Minibinder design against Cas2 from Coriobacteriales

The starting design is a 64-residue minibinder with three helices, and the model finds no reliable way to seat it on the target, the CRISPR-associated endonuclease Cas2 from Coriobacteriales. Every structure and outcome here is computed by a prediction model, with no binding measured.

Target sequence: MRIVVMLRPTNRRGTKTEYTAYRKRLVTLGYSLVQPEVCIRAVPSRKTAARCLRDLEEHVPTTGSICAFCMTERQFAGVRYLVGGRDYQEERVGVRTMVEL

Starting design: MFDYSGFSAEQARARIAWKRAFMRNPLPSLVRDGQVTREQGREIREAFTESVRALRAHLRRLAS

The two are predicted to dock like this:
């Protein structure tokens, strides 16, 4: 099962810094930055997913919008098939780089 | 708002495809099943629609 975190920052000053820090925290927690606004983590069970969703509330940015939810591997496989481009795979392999596209 | 000015054509097309696929499936079922609220679903569609529009504009610039 997958946890999806979707980020929509505002254009306010300081928001970019908060969101950059939060995205770095998500990577530390095991999320992949599949797009600038979409972070995804595989988890083994619904119980683990519930714990991980609660953990996302720590150090949440004060501006913009963040939503998080779970989806099944079947739901993810349907989307993943369409995202399998060469650039996506290169970005996923380099998920811990400082380059954000 | 995100800046896509450094994207290659392949990167832009992949991002468009992913967002469109997500809005077609599984987003409607996530809303119907209560995994995502109706309001969150509208916000996701709005954000992805804006992103797709910006990516398509970028693709037009690269093609010229």
């Amino acid at each position: 099962m997958r946890i999806v975190v979707m980020l929509r920052p505002t254009n306010r000053r300081g928001t970019k810094t908060e969101y950059t820090a939060y995205r770095k925290r998500l990577v530390t927690l095991g999320y992949s930055l599949v797009q600038p606004e979409v972070c995804i983590r595989a988890v083994p069970s619904r119980k683990t997913a519930a714990r991980c969703l609660r953990d996302l509330e720590e150090h949440v940015p004060t501006t913009g919008s963040i939503c998080a939810f779970c989806m099944t591997e079947r739901q993810f496989a349907g989307v993943r098939y369409l995202v399998g481009g060469r650039d996506y795979q290169e970005e996923r392999v380099g998920v811990r780089t400082m380059v954000e596209l | 708002m995100f800046d896509y000015s450094g994207f290659s054509a392949e990167q832009a097309r992949a991002r468009i495809a992913w967002k469109r696929a997500f809005m077609r499936n599984p987003l409607p079922s996530l809303v119907r099943d209560g995994q995502v609220t109706r309001e969150q679903g509208r916000e996701i569609r709005e954000a992805f629609t804006e992103s797709v529009r910006a990516l398509r504009a970028h693709l037009r610039r690269l093609a010229s």

Edits always refer to binder residues. Each variant is built from, and compared with, the best design so far, called the incumbent.

1. A9P and W18M, both in helix 1, together score below the starting design. Neither design has a dependable pose, so contacts cannot explain the drop. Proline can disturb a helix and methionine removes a large ring, but their effects are not separated.

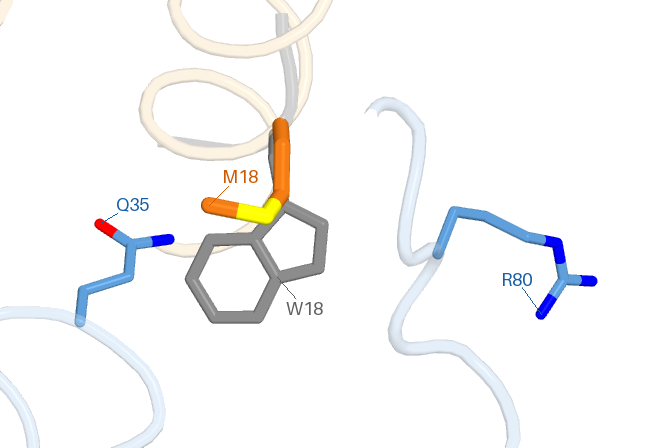
W18M with target Gln35 and Arg80, the old binder laid onto the new pose; close-ups show the old side chain gray, the new orange and target residues blue. These views use one predicted model apiece and draw its polar contacts as dashes; the text counts only contacts that most of the models share.

2. For F48L, in helix 3, the predicted effect is negative. The side chain stays hydrophobic but loses its ring, and the binder's placement remains too uncertain to suggest a cause.

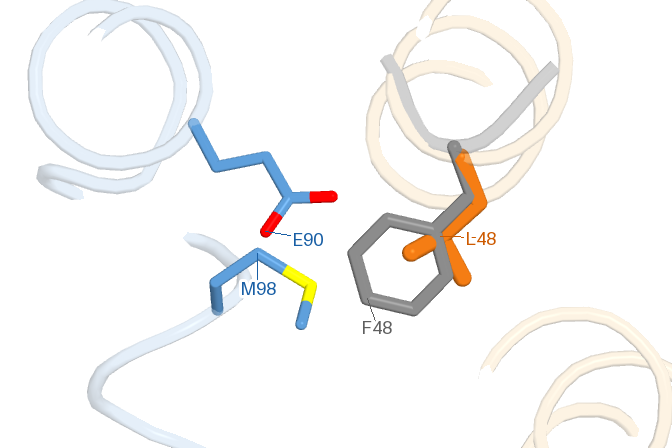
F48L with target Glu90 and Met98, the old binder laid onto the new pose.

3. F22Y, in helix 1, makes binding less likely, by the model. Adding a hydroxyl to the ring leaves the pose unresolved.

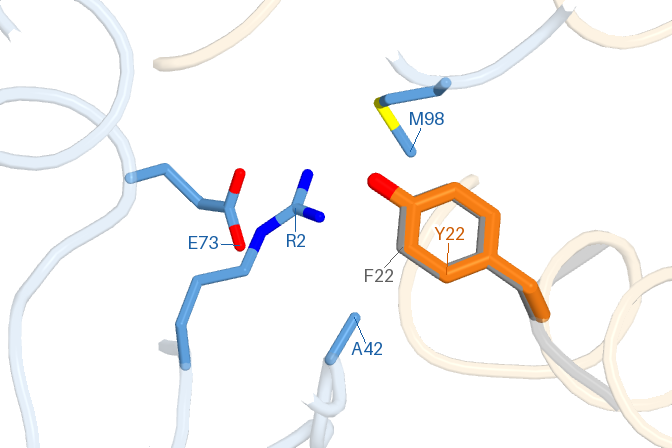
F22Y with target Arg2, Ala42, Glu73 and Met98, the old binder laid onto the new pose.

4. F22W, at the same position, scores below the incumbent. Phenylalanine thus fares better than either larger aromatic, though there are no trustworthy contacts to show why.

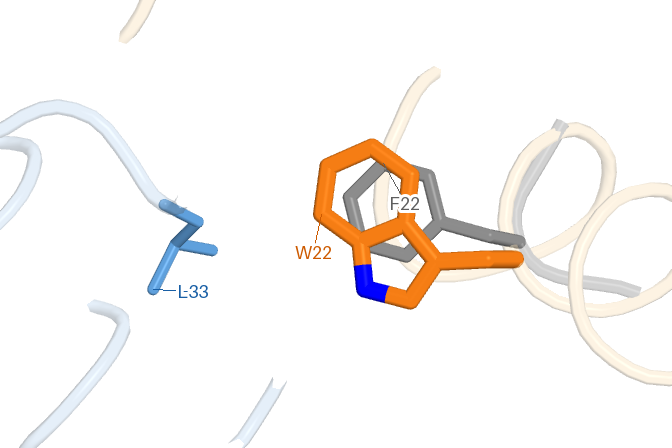
F22W with target Leu33, the old binder laid onto the new pose.

5. Q35N, in the loop between helices 2 and 3, has a large positive predicted effect. The binder now takes a defined position, with Asn35 hydrogen-bonding to the backbone of target Cys70 and to target Gln75. Asparagine keeps glutamine's amide on a side chain one carbon shorter, which probably suits the spacing of these partners. This variant becomes the incumbent.

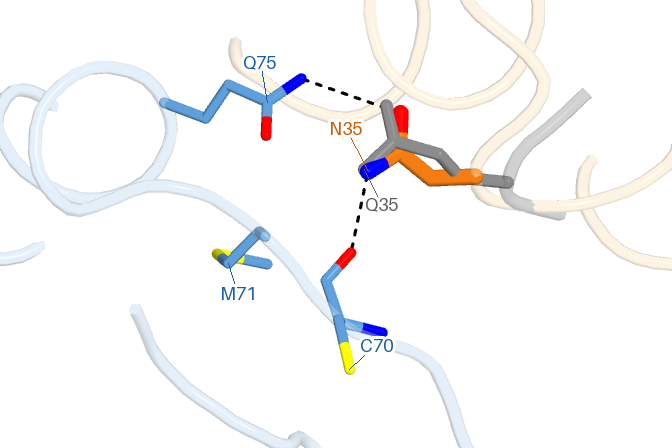
Q35N with target Cys70, Met71 and Gln75.

6. With A47R, in helix 3, the model rates binding more likely. Ala47 packs against target Arg8, whereas Arg47 holds no lasting contact. Elsewhere, binder Glu43 gains a salt bridge to Arg8, while binder Phe2 leaves target Leu7, binder Tyr4 loses its hydrogen bond to target Glu37, and binder Lys19 stops packing against that glutamate. Any benefit appears indirect, perhaps through the new salt bridge. The edit is carried forward.

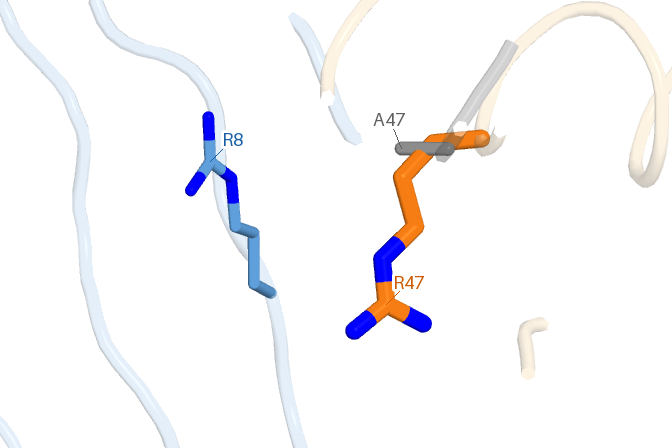
A47R with target Arg8.

7. F2N, in the N-terminal loop, scores far below the incumbent. Phe2 rests against target Pro9, Pro36 and Glu37, and with Asn2 the binder can no longer be placed reliably. A polar amide may be a poor match for a patch built largely of proline rings.

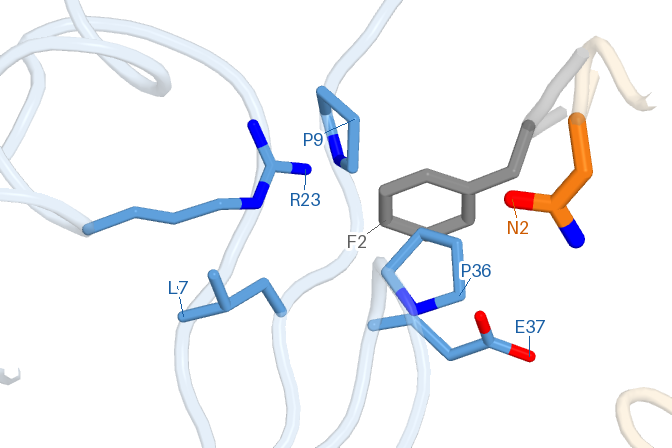
F2N with target Leu7, Pro9, Arg23, Pro36 and Glu37.

8. F2N combined with N25D in a loop and L30V in helix 2 has a strongly negative predicted effect. In the incumbent, Asn25 only grazes target Val79 and Leu30 packs against target Phe69, while the variant has no settled pose. F2N alone already causes such a collapse, so little can be learned about the other edits.

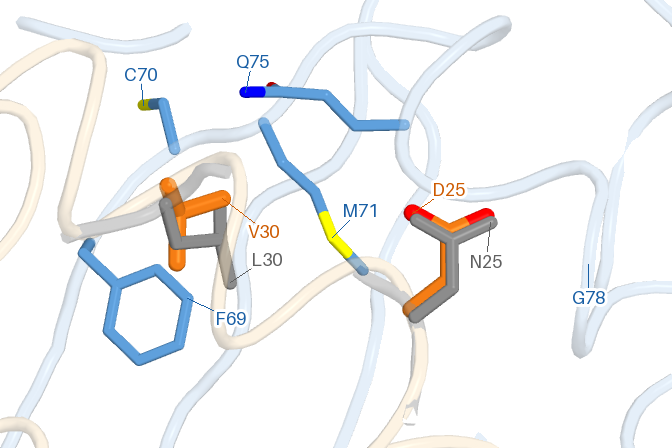
L30V and N25D with target Phe69, Cys70, Met71, Gln75 and Gly78, the variant laid onto the earlier design's pose.

9. W18F, in helix 1, leaves the design far less likely to bind, by the model. Trp18 covers a broad, mostly hydrophobic surface formed by target Val34, Gln35, Val38, Ile40, Val79 and Leu82. With Phe18 the pose becomes uncertain, suggesting that the smaller ring cannot span this surface.

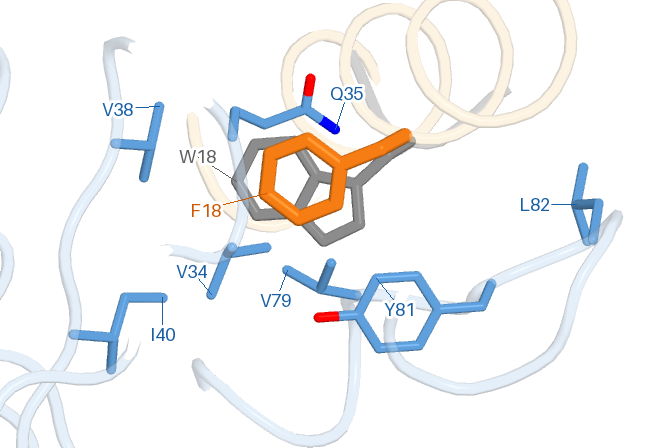
W18F with target Val34, Gln35, Val38, Ile40, Val79, Tyr81 and Leu82.

10. The predicted effect of F7M, in the N-terminal loop, is negative. Phe7 lies against target Pro36, but Met7 finds no consistent partner. New packing of binder Phe2 on target Arg23 and of binder Arg15 on Pro36 does not compensate. Aromatic rings pair well with proline, which may be what methionine lacks.

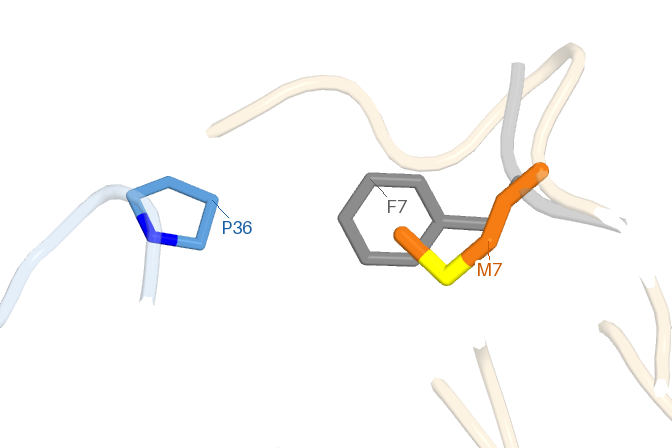
F7M with target Pro36.

11. I44M, in helix 3, scores far below the incumbent. Ile44 packs against target Met6, and with Met44 the model loses confidence in the pose. Both side chains are hydrophobic, so the cause may lie in methionine's shape or greater flexibility.

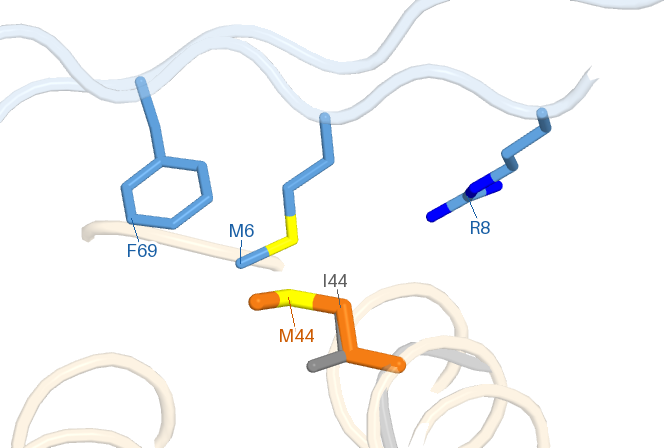
I44M with target Met6, Arg8 and Phe69, the variant laid onto the earlier design's pose.

12. A14I in helix 1 and D33P in helix 2 make binding much less likely, by the model. Ala14 and Asp33 merely brush target Asp87 and Gln75, respectively, so their contacts hardly explain why the pose is lost. Proline might distort the backbone leading to binder Asn35, but neither edit is tested alone.

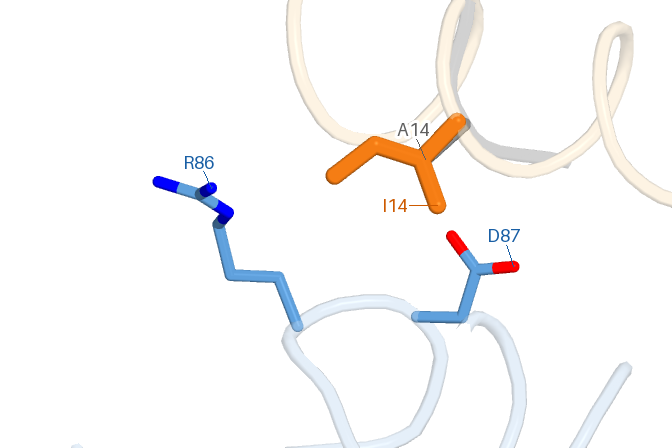
A14I with target Arg86 and Asp87, the variant laid onto the earlier design's pose.

13. For K19L, in helix 1, the predicted effect is strongly negative. Lys19 forms a salt bridge with target Glu37 and both packs against and hydrogen-bonds to target Gln35. Leucine offers neither a charge nor a side-chain hydrogen bond, which plausibly explains why the variant has no reliable pose.

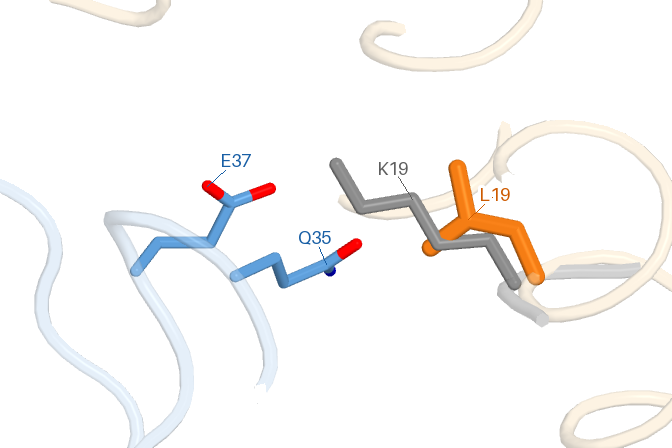
K19L with target Gln35 and Glu37.

14. F7R in the N-terminal loop, paired with A17V in helix 1, scores below the incumbent. Arg7 gives up the phenylalanine's contact with target Pro36, while Val17 reaches target Leu82, which Ala17 does not. Binder Tyr4, Arg15 and Trp18 also gain contacts with target Glu37, Pro36 and Leu101, respectively. The result resembles F7M and may again reflect the missing ring, although A17V could contribute.

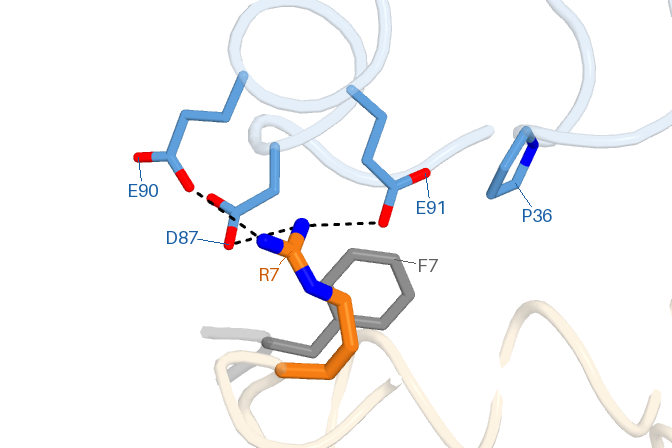
F7R with target Pro36, Asp87, Glu90 and Glu91.

15. R15S in helix 1 and R47Q in helix 3 together have a positive predicted effect. Arg15 packs against target Gln35 with a backbone hydrogen bond, and the much smaller Ser15 still hydrogen-bonds to that residue. Unlike Arg47, Gln47 engages the target, hydrogen-bonding to the backbone of Leu7 and packing against Arg8, where a neutral side chain may sit more easily. The pose shifts: binder Phe2 reaches target Leu101 and binder Tyr4 bonds to target Glu37 again. Binder Trp18 leaves target Ile40, and binder Lys19 and Glu43 lose their bonds to target Gln35 and Arg8. Both edits are kept, with the credit undivided.

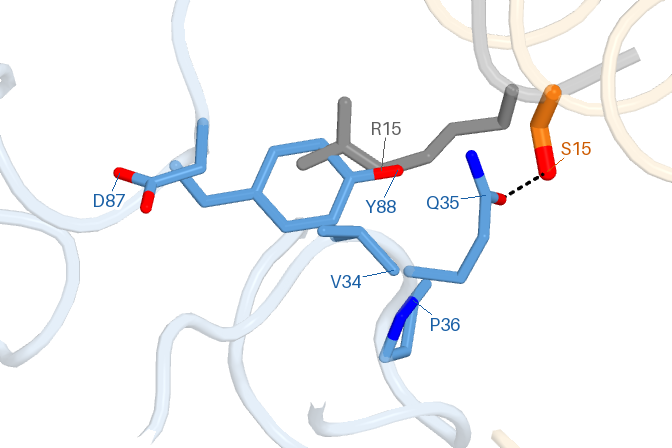
R15S with target Val34, Gln35, Pro36, Asp87 and Tyr88.

16. The variant with F2A in the N-terminal loop, A14F in helix 1 and I44F in helix 3 scores above the incumbent. Ala2 keeps the phenylalanine's contacts with target Pro36 and Glu37 but gives up Leu7, Pro9 and Leu101. Phe14 packs against target Val83, which Ala14 only skims, and reaches target Met98. Phe44 adds target Cys67 to the isoleucine's partners, Met6 and Phe69. The new rings probably fill hydrophobic space, though no edit is isolated. Position 2 evidently needs no ring in this setting, so the earlier F2N result may reflect polarity. All three edits are carried forward.

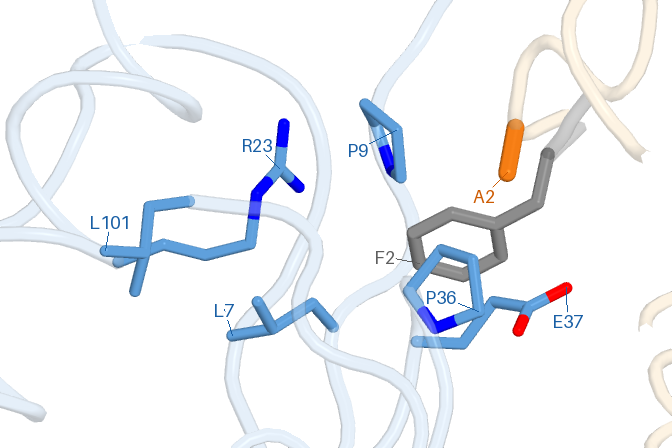
F2A with target Leu7, Pro9, Arg23, Pro36, Glu37 and Leu101.

17. With F14M and A21L, both in helix 1, the design is less likely to bind, by the model. Met14 loses the ring's packing on target Val83 and Met98 and only grazes target Leu82 and Gln89. Leu21 contacts Leu82 just as Ala21 does. Binder Asp3 loses a salt bridge to target Lys16, binder Phe22 leaves target Val79, and binder Lys19 trades packing on target Gln35 for a hydrogen bond. Either the missing ring or the extra bulk at position 21 could be responsible.

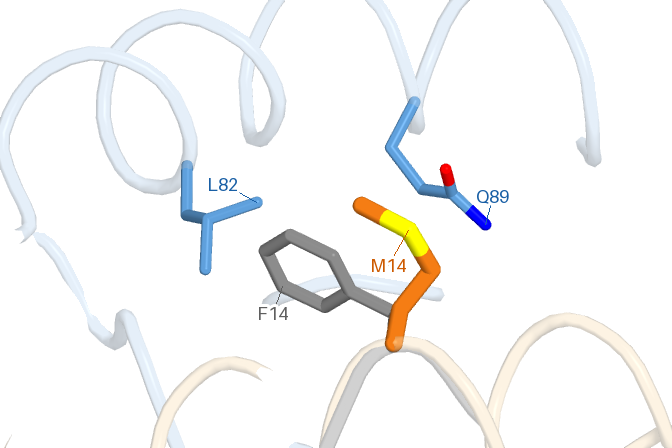
F14M with target Leu82 and Gln89, the old binder laid onto the new pose.

18. F44L, in helix 3, has a negative predicted effect. Leu44 still touches target Met6 and Phe69 but no longer reaches Cys67. Binder Ala2 and Phe14 lose their packing on target Glu37 and Met98, and binder Glu46 loses a salt bridge to target Arg8. This single edit suggests that a rigid ring fills the site better and helps steady the wider interface.

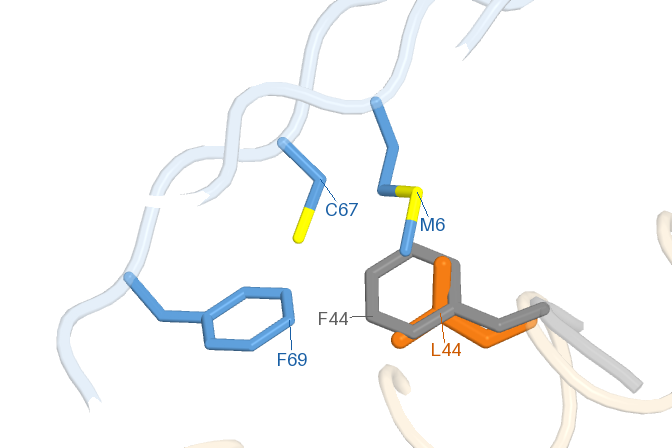
F44L with target Met6, Cys67 and Phe69.

The best design overall is variant 16, which carries F2A, A14F, R15S, Q35N, I44F and A47Q. It scores far above the starting design, and the model is confident in its interface.

Final design: MADYSGFSAEQARFSIAWKRAFMRNPLPSLVRDGNVTREQGREFREQFTESVRALRAHLRRLAS

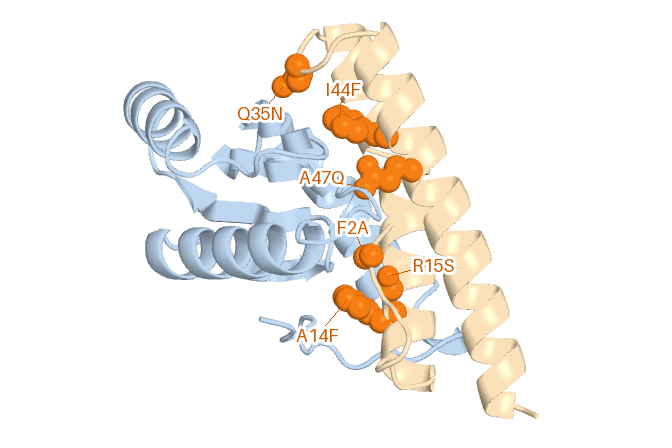
The whole final complex, with the target pale blue, the binder pale orange and the side chains that differ from the start as orange spheres.

The predictions favor a binder that covers this target's hydrophobic surface with aromatic rings. Binder Trp18 sits on target Val34, Val38 and Val79, Phe44 on Met6, Cys67 and Phe69, and Phe7 on Pro36. Binder Phe22 and Phe48 also meet target Met6, while Phe14, introduced only alongside other edits, covers target Val83 and Met98.

Around this core, the model favors well-fitted polar groups, chiefly binder Asn35 for the target's Cys70 backbone and Gln75, and the positive charge of binder Lys19 for target Glu37. Binder Ser15 and Gln47, favored as a pair, bond to target Gln35 and the Leu7 backbone.

The predictions argue against a smaller ring at binder position 18, methionine or leucine at 44, losing the ring at 7 or 48, leucine at 19 and asparagine at 2. Larger aromatics at 22 also fare worse, though they are tested only before the binder has a reliable pose.